# Minibinder replacements at the interface with a Streptomyces sigma factor domain protein

The target is an RNA polymerase sigma factor 70 region 4 type 2 domain-containing protein from Streptomyces.

Target sequence: MSITLPVEYRAFYQLHEGPYLRYTQERLNDQGASRQVVETTFGNLATIWPTVISSSRPAAVAWRLLDALIASALRARQVRGCDMVHRALPHPQADVVILRCRLQLSEDQTADLLGVEKPTVASRLRMAQRILPELENCSASPSSAGVRR

Starting binder sequence: DEEREVLRALYHFVKRHAKTYSSSSEELSEEEKEEIVEDMKEILQIMFEPFGGLDEYIDEFLEEFKKELQ

Structure prediction before any mutation:
Amino acid sequence: MSITLPVEYRAFYQLHEGPYLRYTQERLNDQGASRQVVETTFGNLATIWPTVISSSRPAAVAWRLLDALIASALRARQVRGCDMVHRALPHPQADVVILRCRLQLSEDQTADLLGVEKPTVASRLRMAQRILPELENCSASPSSAGVRR
Amino acid sequence: DEEREVLRALYHFVKRHAKTYSSSSEELSEEEKEEIVEDMKEILQIMFEPFGGLDEYIDEFLEEFKKELQ
């Protein structure tokens, strides 16, 4: 079989690996564990890639796999940085809050990462804001005061 | 064929993943082990979902995972 992975997989990896790592770090607060989880995610994705690329939403499959591996890592470790956003919000809303508010990804970038449509991202953020009104400023203008670490 | 390559890769993943629990954690309660097995079941369901018809292998992989988990 081919020694190299398909160009589509390599492009997907290049586009998503960084954001996956940043998101996982928010979930685990452990740089080594986060790298391991992301590496395992992409290793498993590569295994099923020929079939996944034919699906209607490959990014959604990849995201589900990442999420399941994060859940596994959280259970295996009593991670001190347990994610308060996922405690306070339903899972889909929590994902959007982390990506849009903490990582400051655009609506387009968030939609691409999750494998959903932009209106879905907007709807999930609005739902999160209804549950936690203090999030109303997270979709505000990207002023210089909005930059955080 | 391609399905056999996938099954072989998943077999190795299952064994490797189980070892991450034994190397870091001292003792796992029976309740914790059951939860870990459910996590692995979800991972396998995601991996097999695109193929259709490979669901029959999930129980076999979970039994292998449980053996490695001790």
């Amino acid at each position: 079989m081919s020694i190299t992975l398909p160009v589509e997989y390599r492009a997907f990896y290049q586009l998503h690996e960084g954001p996956y790592l940043r998101y996982t770090q928010e979930r685990l607060n452990d740089q080594g564990a986060s790298r391991q989880v992301v590496e395992t995610t992409f290793g498993n994705l590569a295994t099923i890639w020929p079939t996944v690329i034919s699906s209607s939403r490959p990014a959604a499959v990849a995201w589900r796999l990442l999420d399941a591996l994060i859940a596994s890592a959280l259970r295996a470790r009593q991670v001190r940085g347990c994610d308060m956003v996922h405690r306070a919000l339903p899972h889909p809303q929590a994902d959007v809050v982390i990506l849009r508010c903490r990582l400051q990804l655009s609506e387009d970038q968030t939609a691409d990462l999750l494998g959903v449509e932009k209106p879905t991202v907007a709807s999930r953020l609005r739902m999160a804001q209804r549950i936690l009104p203090e999030l109303e400023n997270c979709s505000a203008s990207p002023s210089s005061a909005g930059v955080r670490r | 064929d391609e399905e056999r390559e996938v099954l072989r890769a998943l077999y190795h993943f299952v064994k490797r993943h189980a070892k991450t629990y034994s190397s870091s954690s001292e003792e796992l309660s029976e309740e914790e082990k059951e939860e870990i097995v459910e996590d692995m079941k979800e991972i396998l369901q995601i991996m097999f979902e695109p193929f259709g018809g490979l669901d029959e292998y999930i129980d076999e992989f979970l039994e292998e995972f449980k053996k490695e988990l001790q």

All structures and binding effects described here are model predictions, not experimental findings.

## Helix 2 and the connecting loop

Trial 1 changes the binder by I46P, replacing a helix 2 isoleucine that rests against target R64 and L65. The predicted result is a large impairment of binding, so the starting design remains the incumbent, the best design so far. The variant cannot be placed reliably on the target. Proline probably both removes the isoleucine's nonpolar fit and disturbs the helix, since it has no backbone NH to donate.

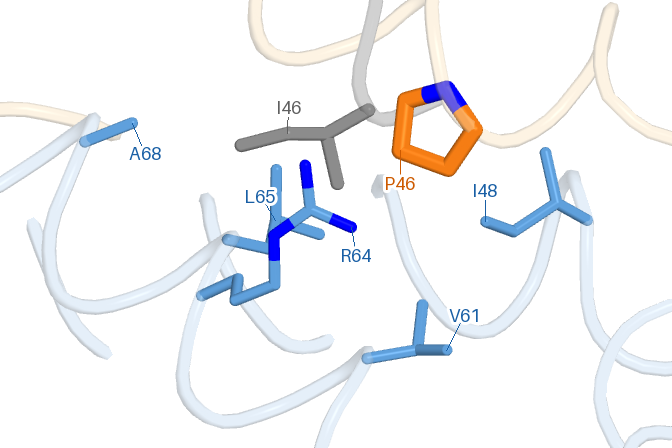
I46P overlaid on the earlier design's pose near target R64 and L65, with the old side chain gray, the new one orange and target residues blue. These views use one predicted model apiece and draw its polar contacts as dashes; only those that persist from model to model count as bonds in the text.

Trial 2 combines S24I+L28Y+M47N. In the binder's loop, S24 grazes target A76 and L28 has no stable contact, while M47 in helix 2 lies against target N44, I48 and L65. The combination is predicted to leave the binder holding the target far less tightly. No dependable complex emerges, and this trial alone cannot assign the loss to any one replacement.

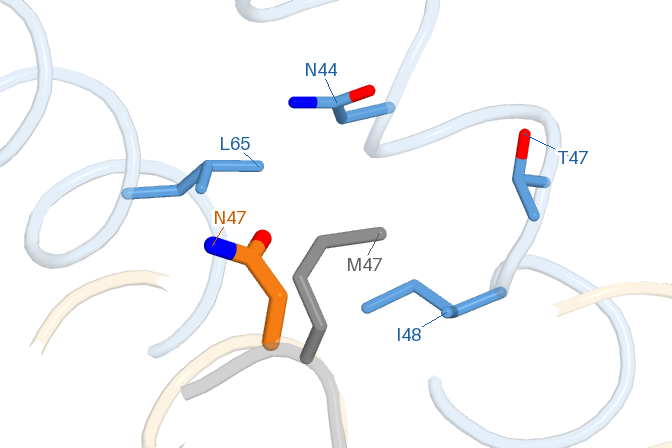
M47N overlaid on the earlier design's pose, with target N44, T47, I48 and L65.

Trial 3 isolates M47N, exchanging the methionine that meets target N44, I48 and L65. Relative to the incumbent, it sharply reduces predicted binding, again with no reliable placement. A short, polar amide is probably a poor substitute for a long, nonpolar side chain beside isoleucine and leucine. This replacement is enough to account for trial 2.

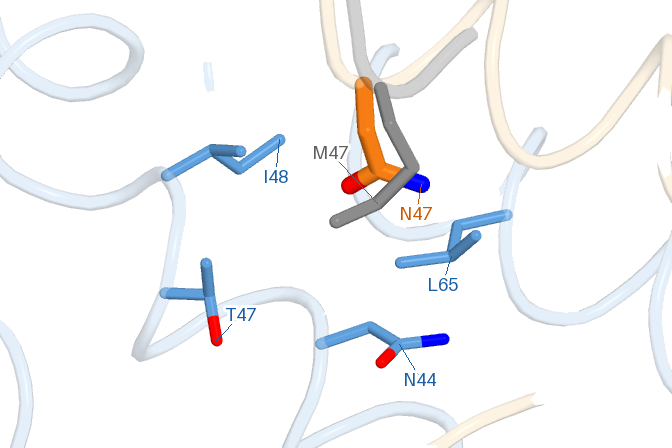
M47N superimposed on the earlier design's pose beside target N44, I48 and L65.

Trial 4 isolates L28Y, at the loop position with no lasting target contact. The outcome is a predicted gain in binding, and the variant becomes the incumbent. Y28 lies against target R77, suggesting that the larger aromatic side chain reaches a surface the leucine leaves unused. In trial 2, any such benefit is evidently masked.

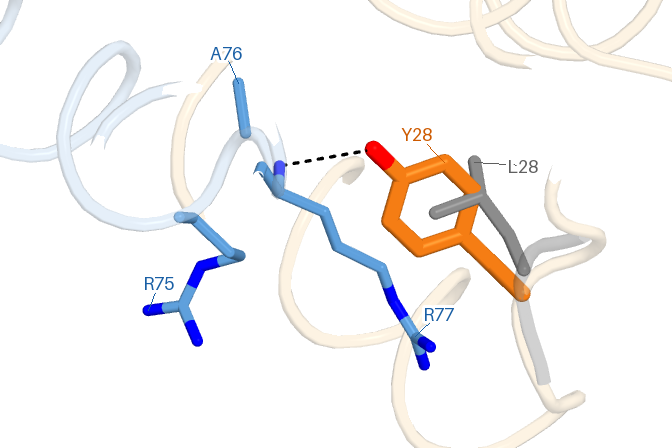
L28Y with target R75, A76 and R77.

## Helical contacts around target T47 and R75

Trial 5 evaluates V6I+S25N+M47N. Binder V6 in helix 1 touches target T47, loop residue S25 has no stable contact, and M47 in this incumbent meets target N44, T47, I48 and L65. The predicted effect is strongly unfavorable. The model finds no convincing binding arrangement, probably because of M47N, so little can be said about the other replacements.

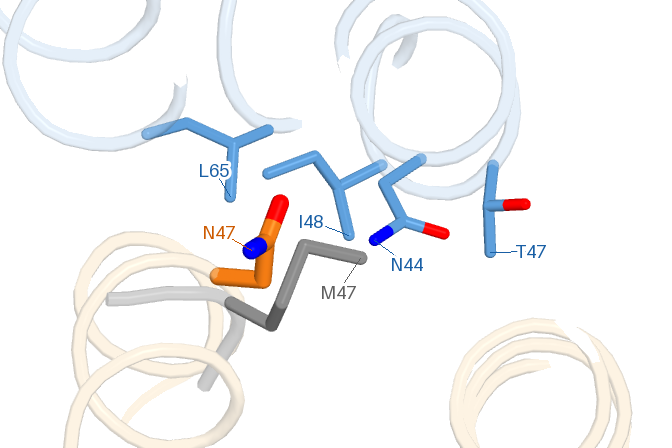
M47N overlaid on the earlier design's pose among target N44, T47, I48 and L65.

Trial 6 changes the binder by V6I+I36L+M47N. V6 and M47 contact the target as in trial 5, and I36 in helix 2 rests against target R75. What follows is a severe impairment of predicted binding. The position on the target is again uncertain, and the presence of M47N obscures any effect of V6I or I36L.

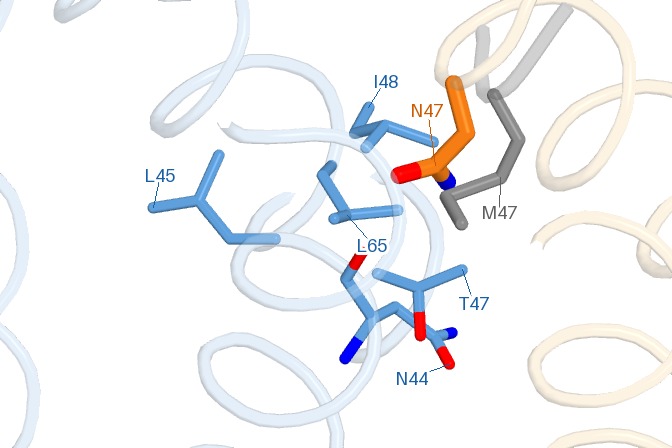
M47N superimposed on the earlier design's pose, with target N44, L45, T47, I48 and L65.

Trial 7 combines V6I+P50A+F51M. Binder V6 touches target T47; in helix 2, P50 meets target T51 and V52, and F51 meets target I48 and T51. The variant is predicted to bind more tightly and becomes the incumbent, retaining Y28. I6 keeps the T47 contact, which binder L10 now joins. A50 only brushes target I48, T51, V52 and V61, while M51 preserves the phenylalanine's contacts. Alanine may regularize the helix and flexible methionine may settle more easily against the target, but the trial does not separate the contributions.

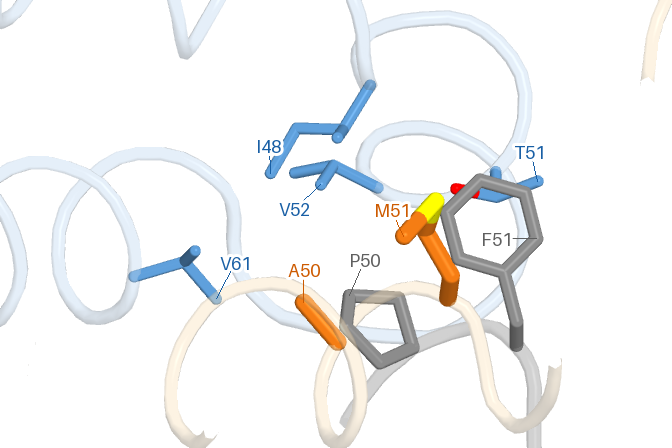
P50A+F51M with target I48, T51, V52 and V61.

Trial 8 makes I36L alone, altering the helix 2 residue that lies against target R75. It greatly reduces predicted binding relative to the incumbent, and the complex is no longer modelled with confidence. Leucine and isoleucine are equal in size and both nonpolar, so branching may govern the fit against the arginine's aliphatic stem or within the binder itself.

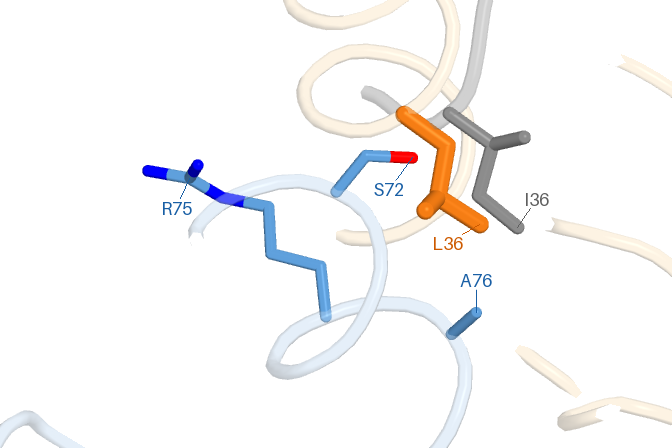
I36L with target S72, R75 and A76.

Trial 9 combines L10F+S25N+I36L. Binder L10 in helix 1 touches target T47, S25 has no regular partner, and I36 meets target R75. The outcome is a large predicted loss of binding, with no trustworthy placement. I36L does this by itself, so the trial gives no separate verdict on L10F or S25N.

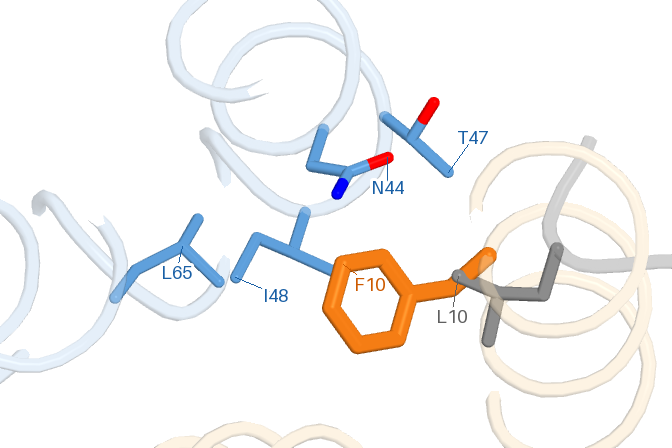
L10F with target N44, T47, I48 and L65.

## Helix 1 and the later turns of helix 2

Trial 10 evaluates I6Y+R16D+E26Q. Binder I6 contacts target T47, R16 in helix 1 has no stable target contact, and loop residue E26 skims target R77 and Q78. The prediction is strongly unfavorable. Y6 still meets T47, but binder A9 loses its contact there. D16 remains unengaged, and Q26 lightly touches target A76, R77 and Q78. The bulky tyrosine may displace helix 1, and the charge changes may also matter; these small contact differences do not explain so large a loss.

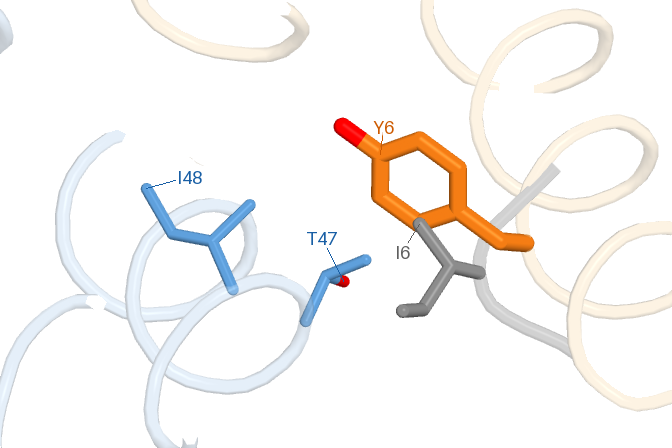
I6Y with target T47 and I48.

Trial 11 changes the binder by E3K+L10F+M51V. E3 in helix 1 makes no lasting target contact, L10 meets target T47, and M51 meets target I48 and T51. A large impairment of binding is predicted, and the binder has no well-defined position. Phenylalanine may crowd the T47 surface, or valine, shorter and less suited to helices, may fail to replace methionine. Neither these effects nor the charge reversal at position 3 is isolated.

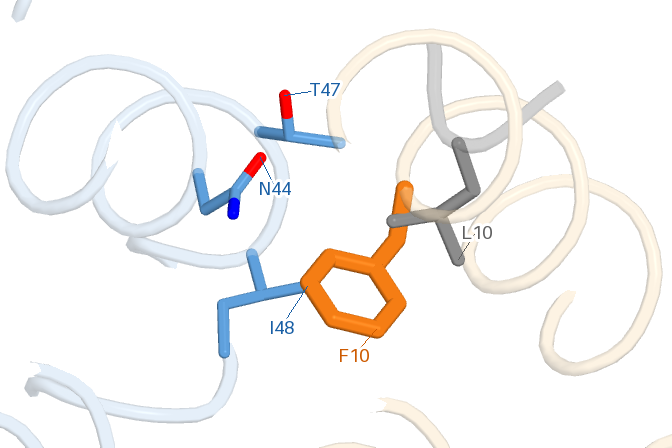
L10F with target N44, T47 and I48.

Trial 12 applies M47N to the current incumbent, where the methionine lies against target N44, I48 and L65. The variant is expected to bind far less tightly. This time a complex is resolved: N47 hydrogen-bonds to target N44 and touches I48, but no longer reaches L65. Helix 1 appears to shift, with binder I6 and A9 leaving target T47 and F13 leaving target L69. Binder L10 gains target N44, and H17 gains target V37 and T40. The new hydrogen bond apparently cannot compensate for the lost nonpolar fit.

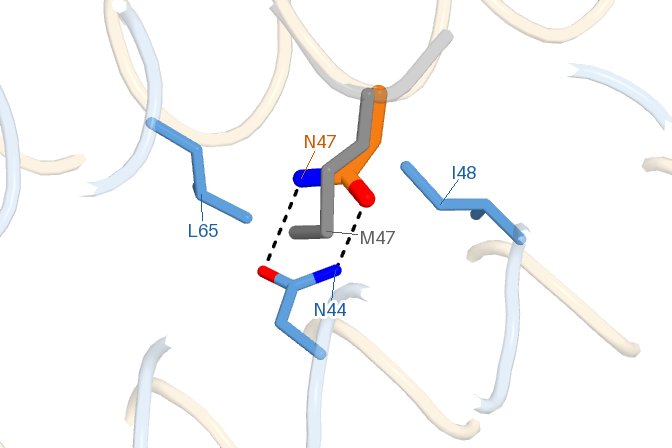
M47N with target N44, I48 and L65.

Trial 13 combines E42W+A50L+M51Q, all in helix 2. Binder E42 grazes target R64 and A68, A50 brushes target I48, T51, V52 and V61, and M51 contacts target I48 and T51. Predicted binding falls far below that of the incumbent, and no reliable complex forms in the model. Added bulk at positions 42 and 50, or a polar amide beside target I48, could each be responsible.

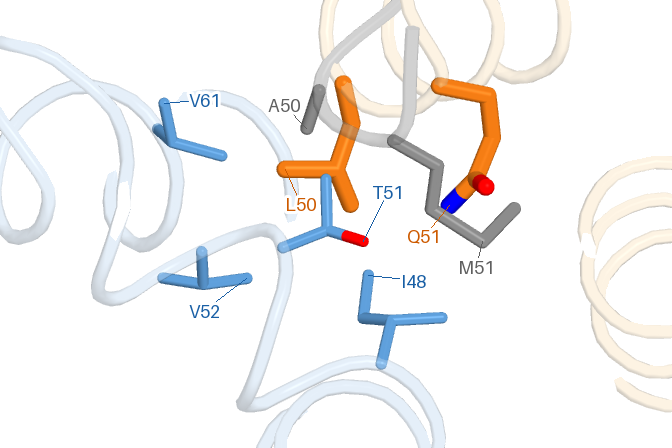
A50L+M51Q with target I48, T51, V52 and V61.

## The faces around target R64, S72 and T47

Trial 14 makes E49T, replacing the helix 2 glutamate that forms a salt bridge with target R64. The outcome is a large loss of predicted binding, with the placement left uncertain. Threonine is uncharged and shorter, so loss of the ion pair is the likely cause, although its lower helix propensity may contribute.

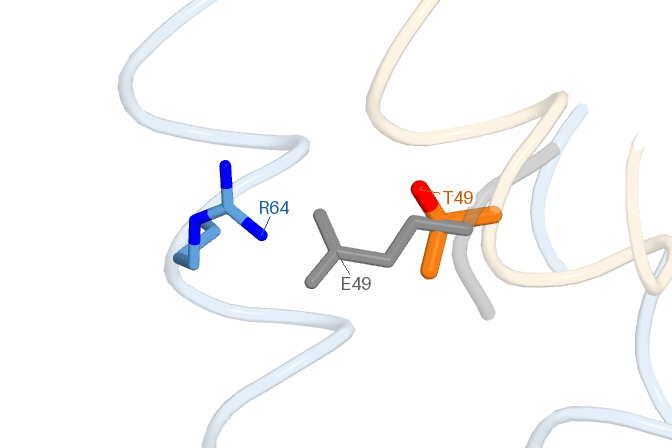
E49T with target R64.

Trial 15 evaluates I46M, returning to the isoleucine against target R64 and L65. The predicted effect is strongly unfavorable, and the model cannot settle on a bound arrangement. Methionine is nonpolar and compatible with helices, so the proline result probably reflects more than backbone disruption. The site appears to favor isoleucine's compact, branched shape.

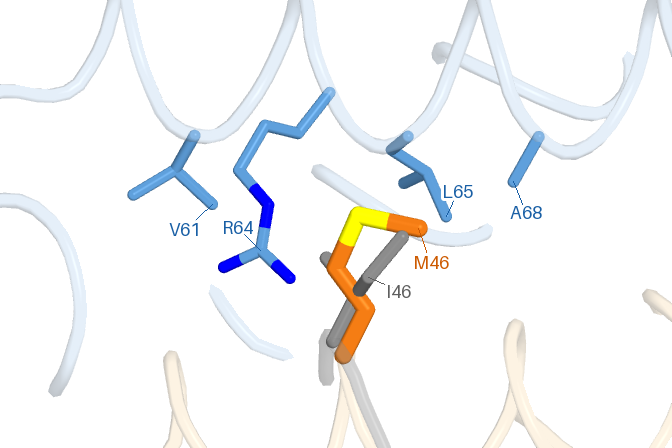
I46M overlaid on the earlier design's pose, with target V61, R64, L65 and A68.

Trial 16 changes the binder by Y21R+Y28I+E35M. Y21 in helix 1 hydrogen-bonds to target S72, including its backbone, and rests against target A76. In this incumbent, Y28 hydrogen-bonds to the target A76 backbone, while E35 in helix 2 lies along target R75 and forms a salt bridge with it. What follows is a severe predicted impairment, without a credible placement. Removing both tyrosines and an acid, while adding positive charge near target arginines, plausibly undermines this patch, but the individual effects are unknown.

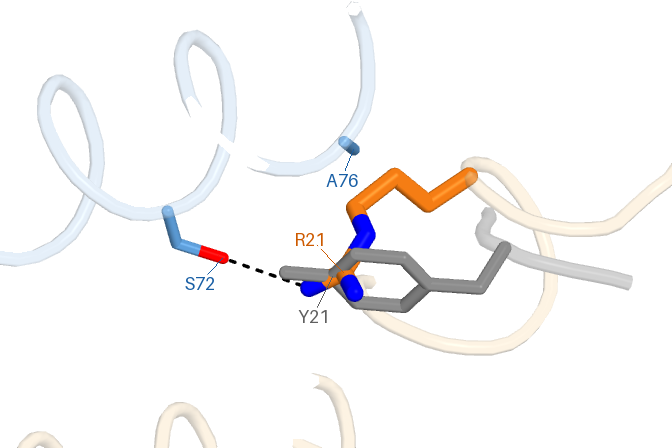
Y21R with target S72 and A76.

Trial 17 makes I6V, restoring the starting residue where isoleucine touches target T47. The variant is predicted to bind about as tightly as the incumbent, which is retained. V6 keeps the T47 contact, so the extra carbon appears dispensable. The gain in trial 7 therefore probably comes from P50A, F51M or both.

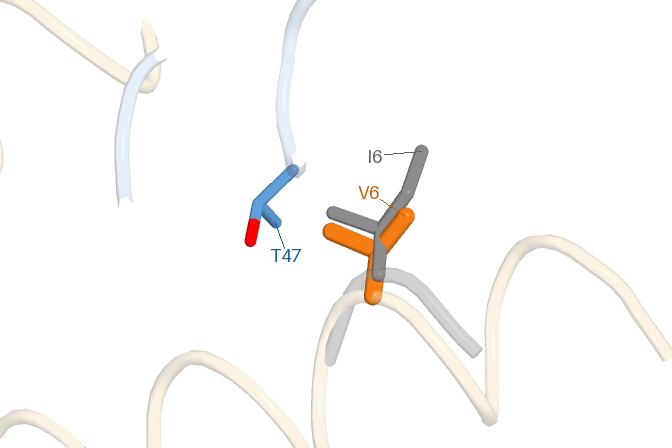
I6V with target T47.

Trial 18 makes I46E at the position facing target R64 and L65. It greatly reduces predicted binding relative to the incumbent and yields no dependable complex. Although glutamate could in principle pair with R64, it would bring a charge against nonpolar L65. Like proline and methionine, it presumably fails to reproduce the isoleucine's fit.

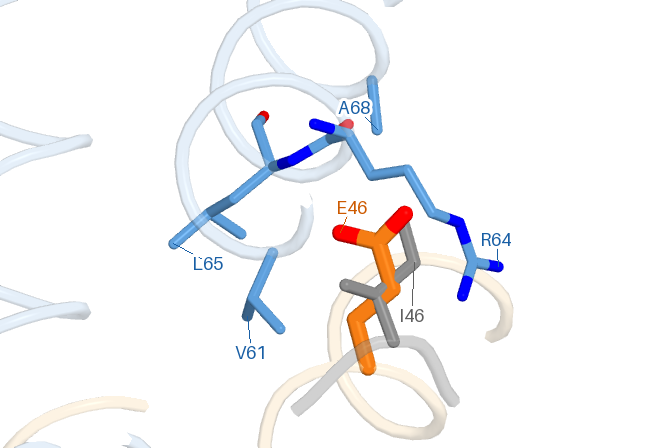
I46E superimposed on the earlier design's pose, with target V61, R64, L65 and A68.

Trial 19 combines F13Y+E26N+M51Y. Binder F13 in helix 1 contacts target T40, N44 and L69, E26 skims target R77 and Q78, and M51 meets target I48 and T51. The outcome is a large predicted loss of binding. Y13 retains only L69, N26 has no stable contact, and Y51 merely brushes target P50 and T51. Binder A50 sits closer to target T51, but A9 and L10 lose target T47. The tyrosines may fit poorly and shift the helices, though no replacement is tested separately.

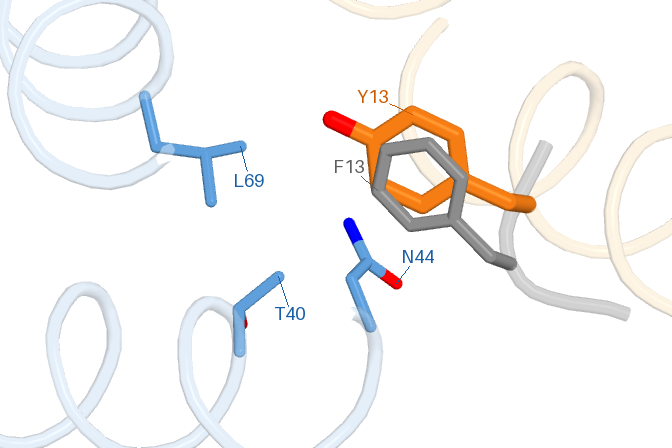
F13Y with target T40, N44 and L69.

## What the target favors in a binder

The best design is the trial 7 variant, which carries V6I+L28Y+P50A+F51M. It is predicted to bind better than the starting design, and its interface is modelled with confidence.

Final binder sequence: DEEREILRALYHFVKRHAKTYSSSSEEYSEEEKEEIVEDMKEILQIMFEAMGGLDEYIDEFLEEFKKELQ

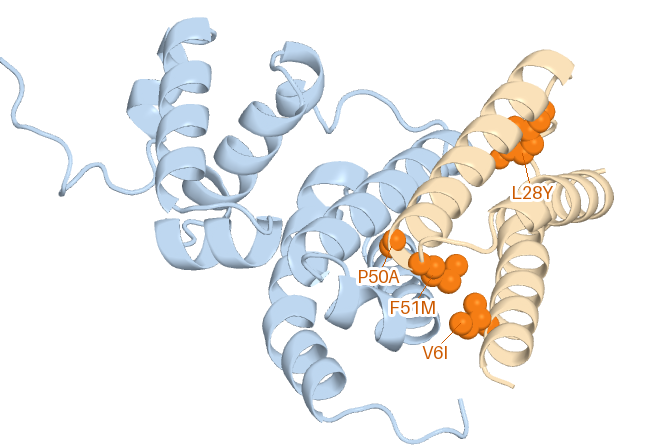
The final complex, with the target pale blue, the binder pale orange and side chains that differ from the start shown as orange spheres.

The predictions favor a closely fitted nonpolar face on binder helix 2: isoleucine at 36 against target R75, isoleucine at 46 against target R64 and L65, and methionine at 47 against target N44, I48 and L65. Binder I43, never varied, extends this face to target A68 and L69. Alanine at 50 and methionine at 51 are favored together, with their separate contributions unresolved.

Polar contacts flank this face. The predictions favor glutamate at binder position 49 for target R64, and tyrosine at 28 near target A76 and R77. The modelled interface also pairs binder E35 and D39 with target R75, and H17 and Y21 with target S72, although none is tested alone. On helix 1, valine or isoleucine serves at position 6, joining A9 and L10 against target T47, while F13 covers target T40, N44 and L69.

The predictions argue against proline, methionine or glutamate at binder position 46, asparagine at 47, threonine at 49 and even the conservative leucine at 36. Larger aromatic residues at 6, 10 and 13 warrant caution, but appear only in combinations. Across this interface, the predictions favor preserving side-chain shape as well as chemical class.